# Side-chain swaps in a minibinder for tRNA-specific adenosine deaminase

A lone tryptophan marked our site on tRNA-specific adenosine deaminase, a surface built from helices, strands and their neighbouring loops. Facing it was an 80-residue helical minibinder. Every verdict on binding came from a prediction, and the structures too were computed rather than measured.

The target sequence: MNKKSQRTRPNWDEYFMQILATVSTRATCDRGYSGSIIVRDKRILSTGYVGAPAGLPHCDEVGHEMHQVTNEDGSVSNHCIRTTHAEQNAIVNAAREGIAINGATVYCQMEPCYTCAKLIINAGIIRVVCNNLYHRAQRSREIFKMANVELVVLNDSEEQYSNK

The starting binder: NRLRDRLEAALDAGDEDAQIRAALRQMTESEESAQEALELLLRSSGSIVRRLFDIAVLHLERFSDDPSIAERYRERGAQQ

Folding the sequences together gives this model.
Amino acid sequence: MNKKSQRTRPNWDEYFMQILATVSTRATCDRGYSGSIIVRDKRILSTGYVGAPAGLPHCDEVGHEMHQVTNEDGSVSNHCIRTTHAEQNAIVNAAREGIAINGATVYCQMEPCYTCAKLIINAGIIRVVCNNLYHRAQRSREIFKMANVELVVLNDSEEQYSNK
Amino acid sequence: NRLRDRLEAALDAGDEDAQIRAALRQMTESEESAQEALELLLRSSGSIVRRLFDIAVLHLERFSDDPSIAERYRERGAQQ
């Protein structure tokens, strides 16, 4: 039996996205599942998922804490402020564990929001890989470009982009 | 601060979040570390443990020069 003809191995970004799906199953916010992993030299350095800070009630227990926010484009939306984002948790967990993440790649579900993008840049991350576009990520894209952080979106098909 | 000690402690405590973090770090550190993670996972139970075991077998298969090592772990996991 020729084992080489029996399967196609995913490339490294696809592989880490499969692992990201496992981390994402631990998310405690019902507005969406989101996980993040931080990788350097093919080693997973840290993980995180969206949820309330440690020791506080989670959204799926007590509901969302919605605040009105003026977005970068001047529009107004309501955002849940109870949770810490997956990317933020992955960075903070690395800091808590004393794990250096300079030069690493961050994997996440959607393009990072502006707050996460600032933290990602200052953490020394050089590459961000995400599955989907985030329509409110324009300013994040701008600062990643200015900071020479590569942003890769794996599923930016016209179908998802036009899914209104 | 050994990766094995952290995974073992997370498995003993039943803390699924700690189990995920510790296992993913250990299984990707080296081939030897991946095998150590697999041995600990084989002695444990739970749905997250099973998922971590399956991922670690795939990871070992990707890093190992000897494909039979991952296959033997796959067989051992199936016997449970």
């Amino acid at each position: 039996m020729n084992k080489k003809s029996q399967r196609t191995r995913p490339n490294w970004d696809e592989y880490f996205m499969q692992i990201l799906a496992t981390v994402s199953t631990r998310a405690t916010c019902d507005r969406g599942y989101s996980g993040s992993i931080i990788v350097r030299d093919k080693r997973i350095l840290s993980t995180g998922y969206v949820g309330a800070p440690a020791g506080l009630p989670h959204c799926d227990e007590v509901g969302h804490e919605m605040h009105q926010v003026t977005n970068e484009d001047g529009s107004v939306s309501n955002h849940c402020i109870r949770t810490t984002h997956a990317e933020q948790n992955a960075i903070v967990n690395a800091a808590r564990e004393g794990i250096a993440i300079n030069g690493a790649t961050v994997y996440c579900q959607m393009e990072p929001c502006y707050t996460c993008a600032k933290l990602i840049i200052n953490a020394g991350i050089i590459r961000v890989v995400c599955n989907n576009l985030y329509h409110r990520a324009q300013r994040s894209r701008e600062i990643f470009k200015m900071a020479n952080v590569e942003l890769v979106v794996l599923n930016d098909s016209e179908e998802q982009y036009s899914n209104k | 601060n050994r990766l094995r000690d952290r995974l073992e402690a997370a498995l003993d405590a039943g803390d699924e979040d700690a189990q995920i973090r510790a296992a993913l770090r250990q299984m990707t550190e080296s081939e030897e570390s991946a095998q150590e993670a697999l041995e600990l996972l084989l002695r444990s139970s739970g749905s997250i443990v099973r998922r971590l075991f399956d991922i670690a077998v795939l990871h070992l298969e990707r890093f190992s020069d000897d494909p039979s090592i991952a296959e033997r772990y796959r067989e051992r996991g199936a016997q449970q």

The binder met the target mainly through its helices 2 and 4. Each mutant was compared with the best design up to that point, which I'll call the parent.

## 1. Glutamine in place of Glu61

With glutamine in place of the binder's Glu61, recognition of the target was predicted to deteriorate. This helix 4 glutamate had only grazed the target's Arg7, and the mutant could not be placed reliably. Lost charge attraction may have mattered, but so faint a contact explained little.

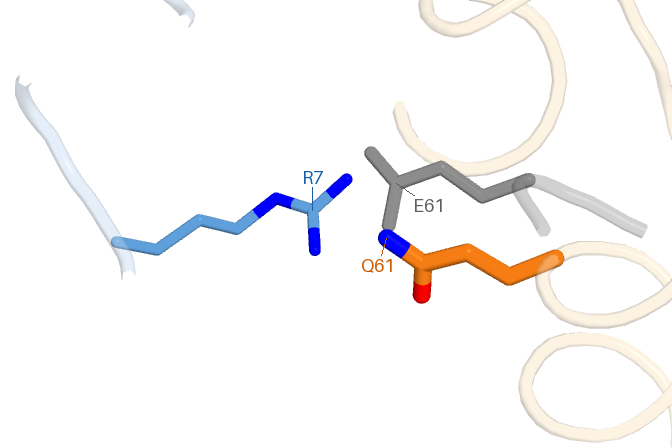
Glutamine (orange) in place of Glu61 (gray), laid onto the parent's pose, with the target's Arg7 in blue. Here and below, any dashes link polar atoms that lie close in one sampled model; the description keeps to bonds found in a majority of the models.

## 2. Threonine in place of Arg21

Next came threonine in place of Arg21, and the computed verdict was an equivalent binder. From helix 2, the arginine had rested against the target's Asn93. Threonine lay against Ser46 and hydrogen-bonded to Thr47 and Asn93. But the pose shifted, and salt bridges from the binder's Arg6 and Glu16 disappeared, perhaps cancelling those gains. The parent stayed.

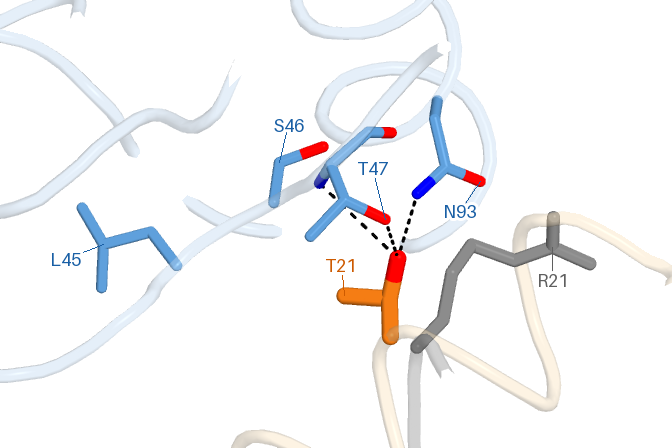
Threonine in place of Arg21, beside the target's Ser46, Thr47 and Asn93.

## 3. Isoleucine in place of Leu24

Binding was modelled for isoleucine in place of Leu24, and the swap hurt. Leucine, on helix 2, had nestled against the target's Ile19 and Ile44; the mutant found no convincing pose. Since the two side chains are isomers, shape was the likely issue.

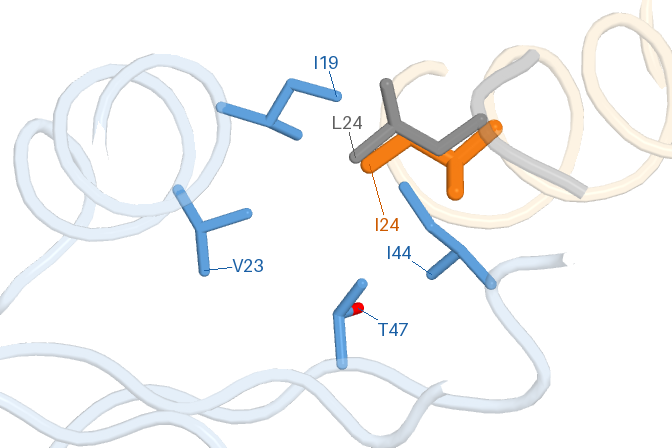
Isoleucine in place of Leu24, among the target's Ile19, Val23, Ile44 and Thr47.

## 4. Tryptophan in place of Thr28

With tryptophan in place of Thr28, recognition was expected to worsen. The helix 2 threonine had touched the target's Arg43 and Ile44 and hydrogen-bonded to the Ile44 backbone. No dependable pose emerged, plausibly because a bulky ring could not fit so near the strand.

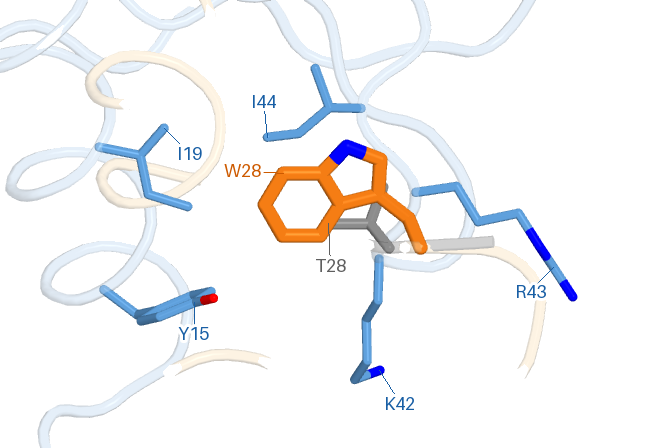
Tryptophan in place of Thr28, overlaid on the parent's pose near the target's Lys42, Arg43 and Ile44.

## 5. Leucine in place of Phe63

For leucine in place of Phe63, the predicted verdict was an impaired binder. The ring on helix 4 had leaned on the target's Trp12. The mutant's placement was uncertain, which left the cause open.

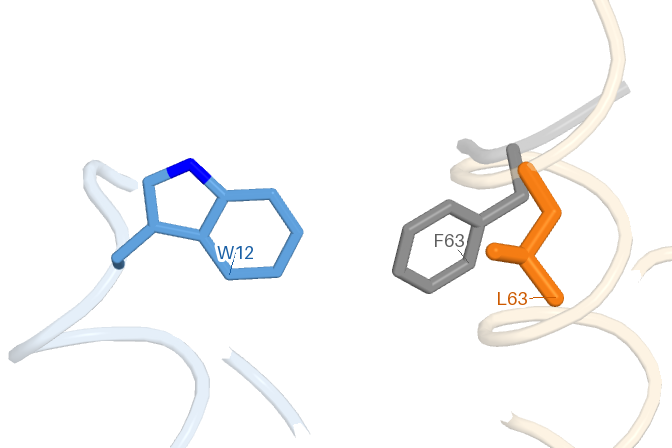
Leucine in place of Phe63, overlaid on the parent's pose beside the target's Trp12.

## 6. Tyrosine in place of Glu16, serine in place of Arg51

Tyrosine in place of Glu16 and serine in place of Arg51 were evaluated together, and they hurt predicted binding. Glu16, on helix 2, had formed a salt bridge with the target's Arg26, while Arg51, on helix 4, had touched its Thr22. There was no trustworthy pose, and neither swap could be blamed alone.

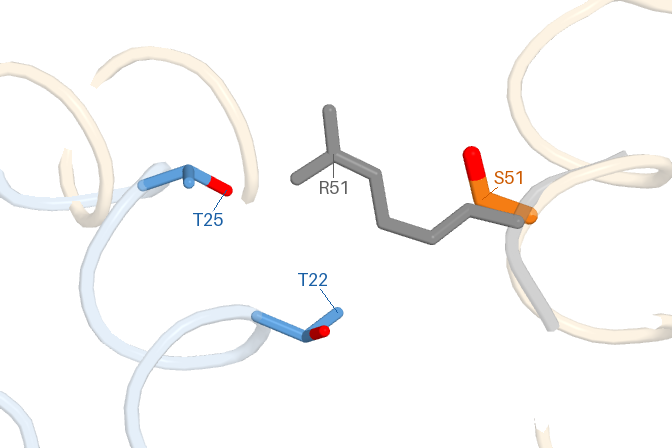
Serine in place of Arg51, overlaid on the parent's pose near the target's Thr22 and Thr25.

## 7. Asparagine in place of Arg21, leucine in place of Arg51

With asparagine in place of Arg21 and leucine in place of Arg51, predicted recognition improved greatly. Position 21 traded its contact with the target's Asn93 for hydrogen bonds to the side chain and backbone of Thr47. Leu51 kept the contact with Thr22 and added Arg26, while the binder's Leu58 settled against Gln18 and Ile19. Some contacts went, including the salt bridge from the binder's Arg6.

A short polar group may have suited the strand, and a hydrophobic one the helix, but the credit belonged to the pair. This mutant became the parent.

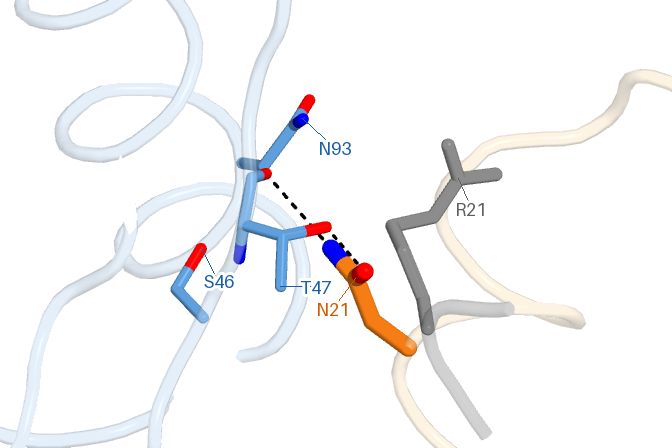
Asparagine in place of Arg21, beside the target's Ser46, Thr47 and Asn93.

## 8. Leucine in place of Gln26

For leucine in place of Gln26, the computed verdict was an improved binder. Neither residue made steady contact with the target, so the effect was presumably indirect, perhaps a steadier helix 2. The binder's Arg6 and Arg25 gained salt bridges to the target's Glu97, and Leu24 regained Ile19, although Asn21 lost part of its hold on Thr47. The swap was carried forward.

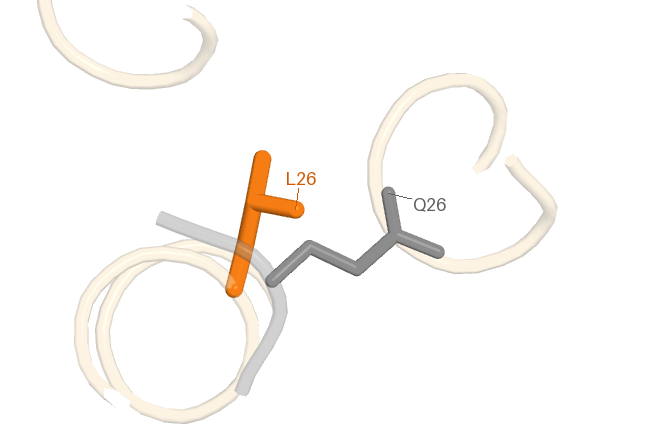
Leucine in place of Gln26, with no target residue near enough to draw.

## 9. Glutamate in place of Leu24

Binding was modelled for glutamate in place of Leu24, and it suffered badly. No reliable pose remained. Leucine had faced the target's Ile19 and Ile44, and burying a charge against those oily side chains was probably costly.

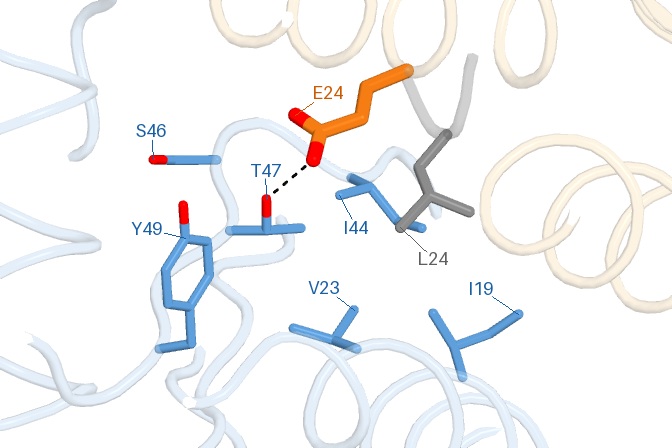
Glutamate in place of Leu24, near the target's Ile19, Val23, Ile44 and Thr47.

## 10. Isoleucine in place of Leu24, on the current parent

With isoleucine in place of Leu24 on this later parent, predicted recognition deteriorated sharply. Isoleucine kept the target's Ile19 and Ile44 and even added Thr47, so the contacts alone did not explain it. Branching next to the backbone may have strained the helix or the fit.

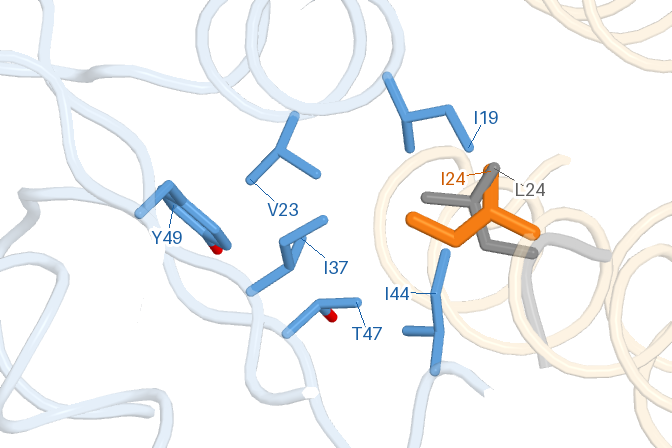
Isoleucine in place of Leu24, with the target's Ile19, Ile44, Thr47 and neighbours.

## 11. Valine in place of Leu24

Then came valine in place of Leu24, predicted to be an impaired binder. Like leucine, it reached the target's Ile19 and Ile44, but being shorter and branched at its base, it probably filled the space less well.

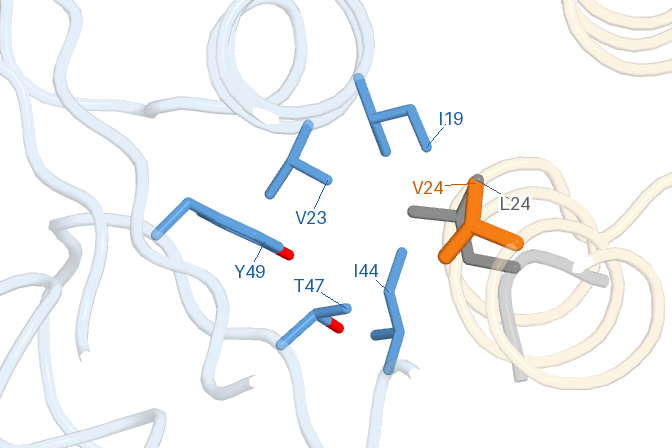
Valine in place of Leu24, near the target's Ile19, Val23 and Ile44.

## 12. Leucine in place of Arg25, phenylalanine in place of Arg62

Binding was computed for leucine in place of Arg25 with phenylalanine in place of Arg62, and the pair hurt. On helix 2, Leu25 still lay along the target's Ile44 and Leu45 and added Ser46, but the hydrogen bond to the Leu45 backbone and the Glu97 salt bridge vanished. On helix 4, Phe62 touched the target's Arg9, Pro10 and Tyr15, giving up Trp12 and a hydrogen bond to the Pro10 backbone. New packing apparently failed to repay the polar losses, though neither swap was tested alone.

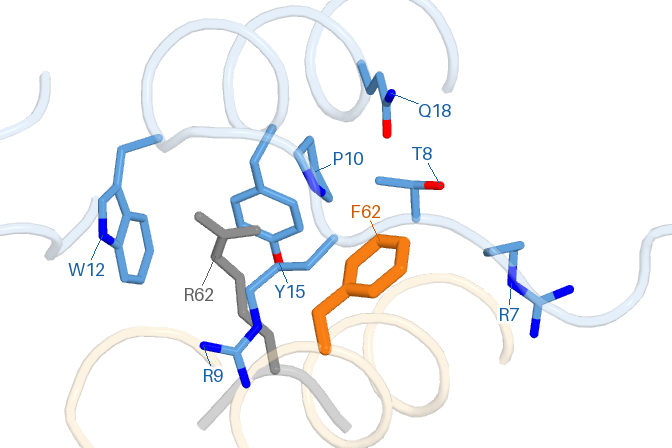
Phenylalanine in place of Arg62, beside the target's Arg9, Pro10, Trp12 and Tyr15.

## 13. Glutamine in place of Leu51

With glutamine in place of Leu51, recognition was predicted to decline. Leucine had sat against the target's Thr22, which glutamine merely brushed. A polar amide was probably a poorer partner for that threonine's methyl group.

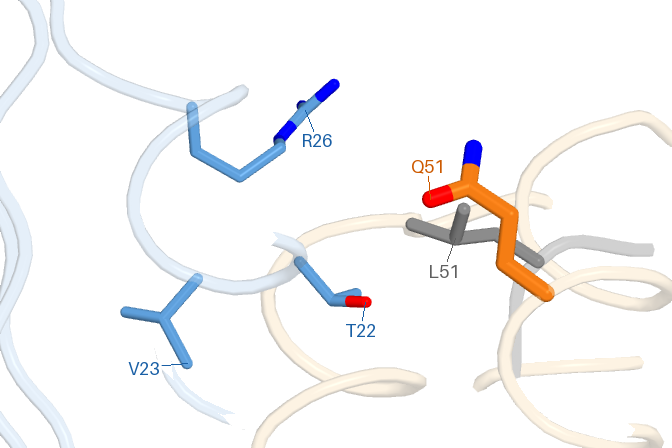
Glutamine in place of Leu51, near the target's Thr22, Val23 and Arg26.

## 14. Methionine in place of Leu24

For methionine in place of Leu24, the modelled verdict was an impaired binder. It retained the target's Ile19 and Ile44 and stretched to Val23 and Thr47. The extra reach did not pay, possibly because a flexible chain is costly to hold still.

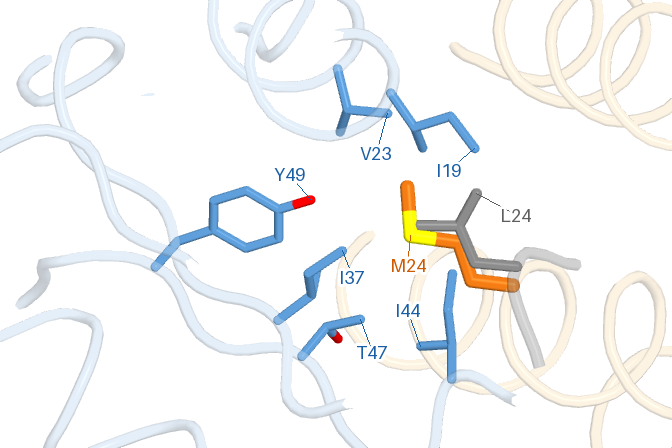
Methionine in place of Leu24, among the target's Ile19, Val23, Ile44 and Thr47.

## 15. Valine in place of Phe63

Valine in place of Phe63 was evaluated next, and it helped predicted binding. Valine only skimmed the target's Trp12, where phenylalanine had rested, while the binder's His59 gained a backbone hydrogen bond to Tyr15. Helix 4 may have settled differently. Yet leucine here had hurt an earlier parent, so smaller was not automatically better. Valine joined the parent.

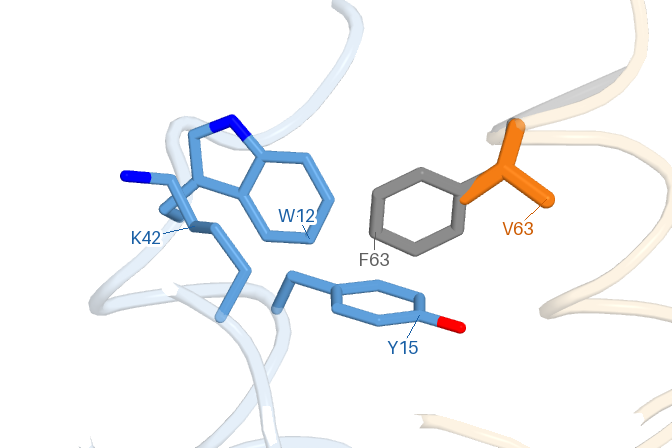
Valine in place of Phe63, near the target's Trp12, Tyr15 and Lys42.

## 16. Valine in place of Leu51

With valine in place of Leu51, recognition was expected to continue essentially unaltered. In this parent, leucine touched the target's Thr22, Val23 and Arg26, whereas valine scarcely reached Thr22. Set beside glutamine, this suggested that nonpolar character mattered more than reach. Leucine stayed.

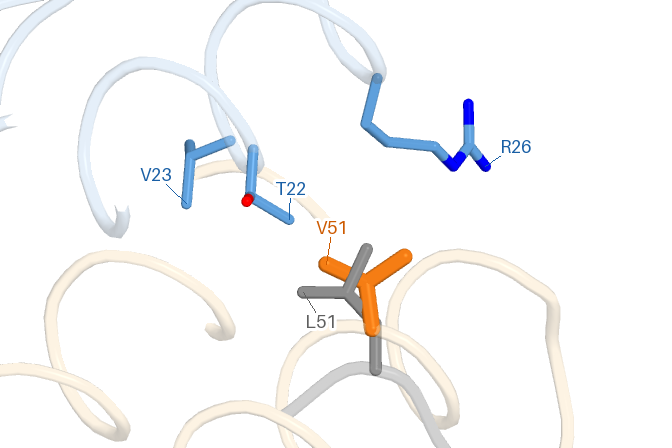
Valine in place of Leu51, beside the target's Thr22, Val23 and Arg26.

## 17. Valine in place of Leu58

For valine in place of Leu58, the computed verdict was an equivalent binder. The helix 4 leucine had lightly touched the target's Tyr15 and Gln18, and valine grazed Tyr15 alone. There was seemingly little to lose, and the parent was kept.

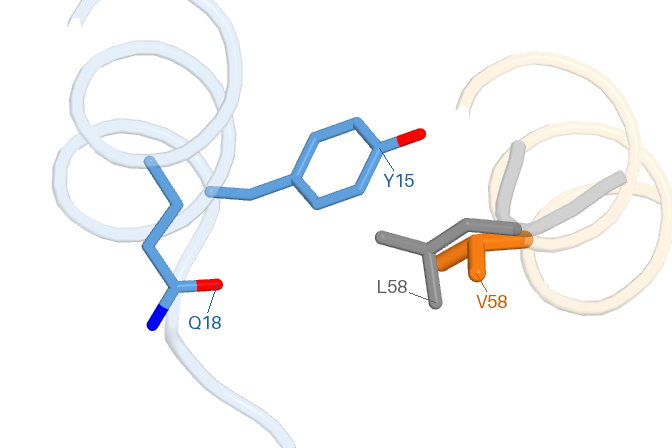
Valine in place of Leu58, near the target's Tyr15 and Gln18.

## What the predictions favored

The best design was mutant 15, carrying Asn21, Leu26, Leu51 and Val63. It was predicted to bind far better than the start, with a confidently modelled interface.

Its sequence: NRLRDRLEAALDAGDEDAQINAALRLMTESEESAQEALELLLRSSGSIVRLLFDIAVLHLERVSDDPSIAERYRERGAQQ

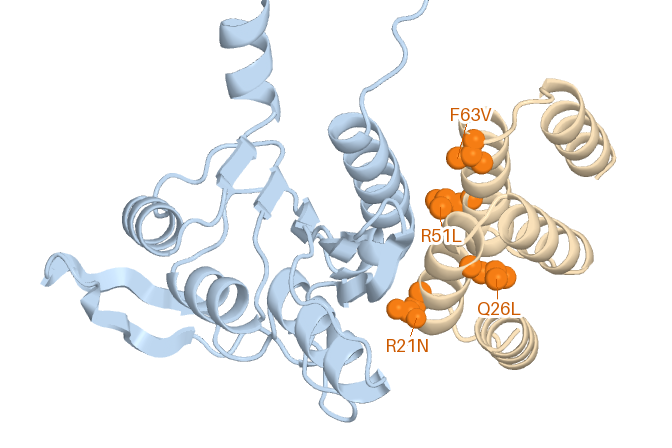
The final complex, with the target pale blue, the binder pale orange and the swapped side chains as orange spheres.

So what did this target want? On the binder's helix 2, the predictions favored leucine at 24 against the target's Ile19 and Ile44, with small hydrogen-bonding residues at 21 and 28 for Thr47 and the Ile44 backbone. The binder's Arg6 and Arg25 paired with Glu97, its Asp17 bonded to Tyr49, and its Leu26 helped without steady contact.

On helix 4, they favored a nonpolar residue at 51 near the target's Thr22 and, in this background, valine at 63. The binder's Ile55 covered Ile19 and Thr22, while its His59 and Arg62 held Tyr15 and the nearby loop.

They argued against charge, branching near the backbone or extra length at 24, a bulky ring at 28, glutamine at 51 or 61, and exchanging both Arg25 and Arg62 for hydrophobic side chains.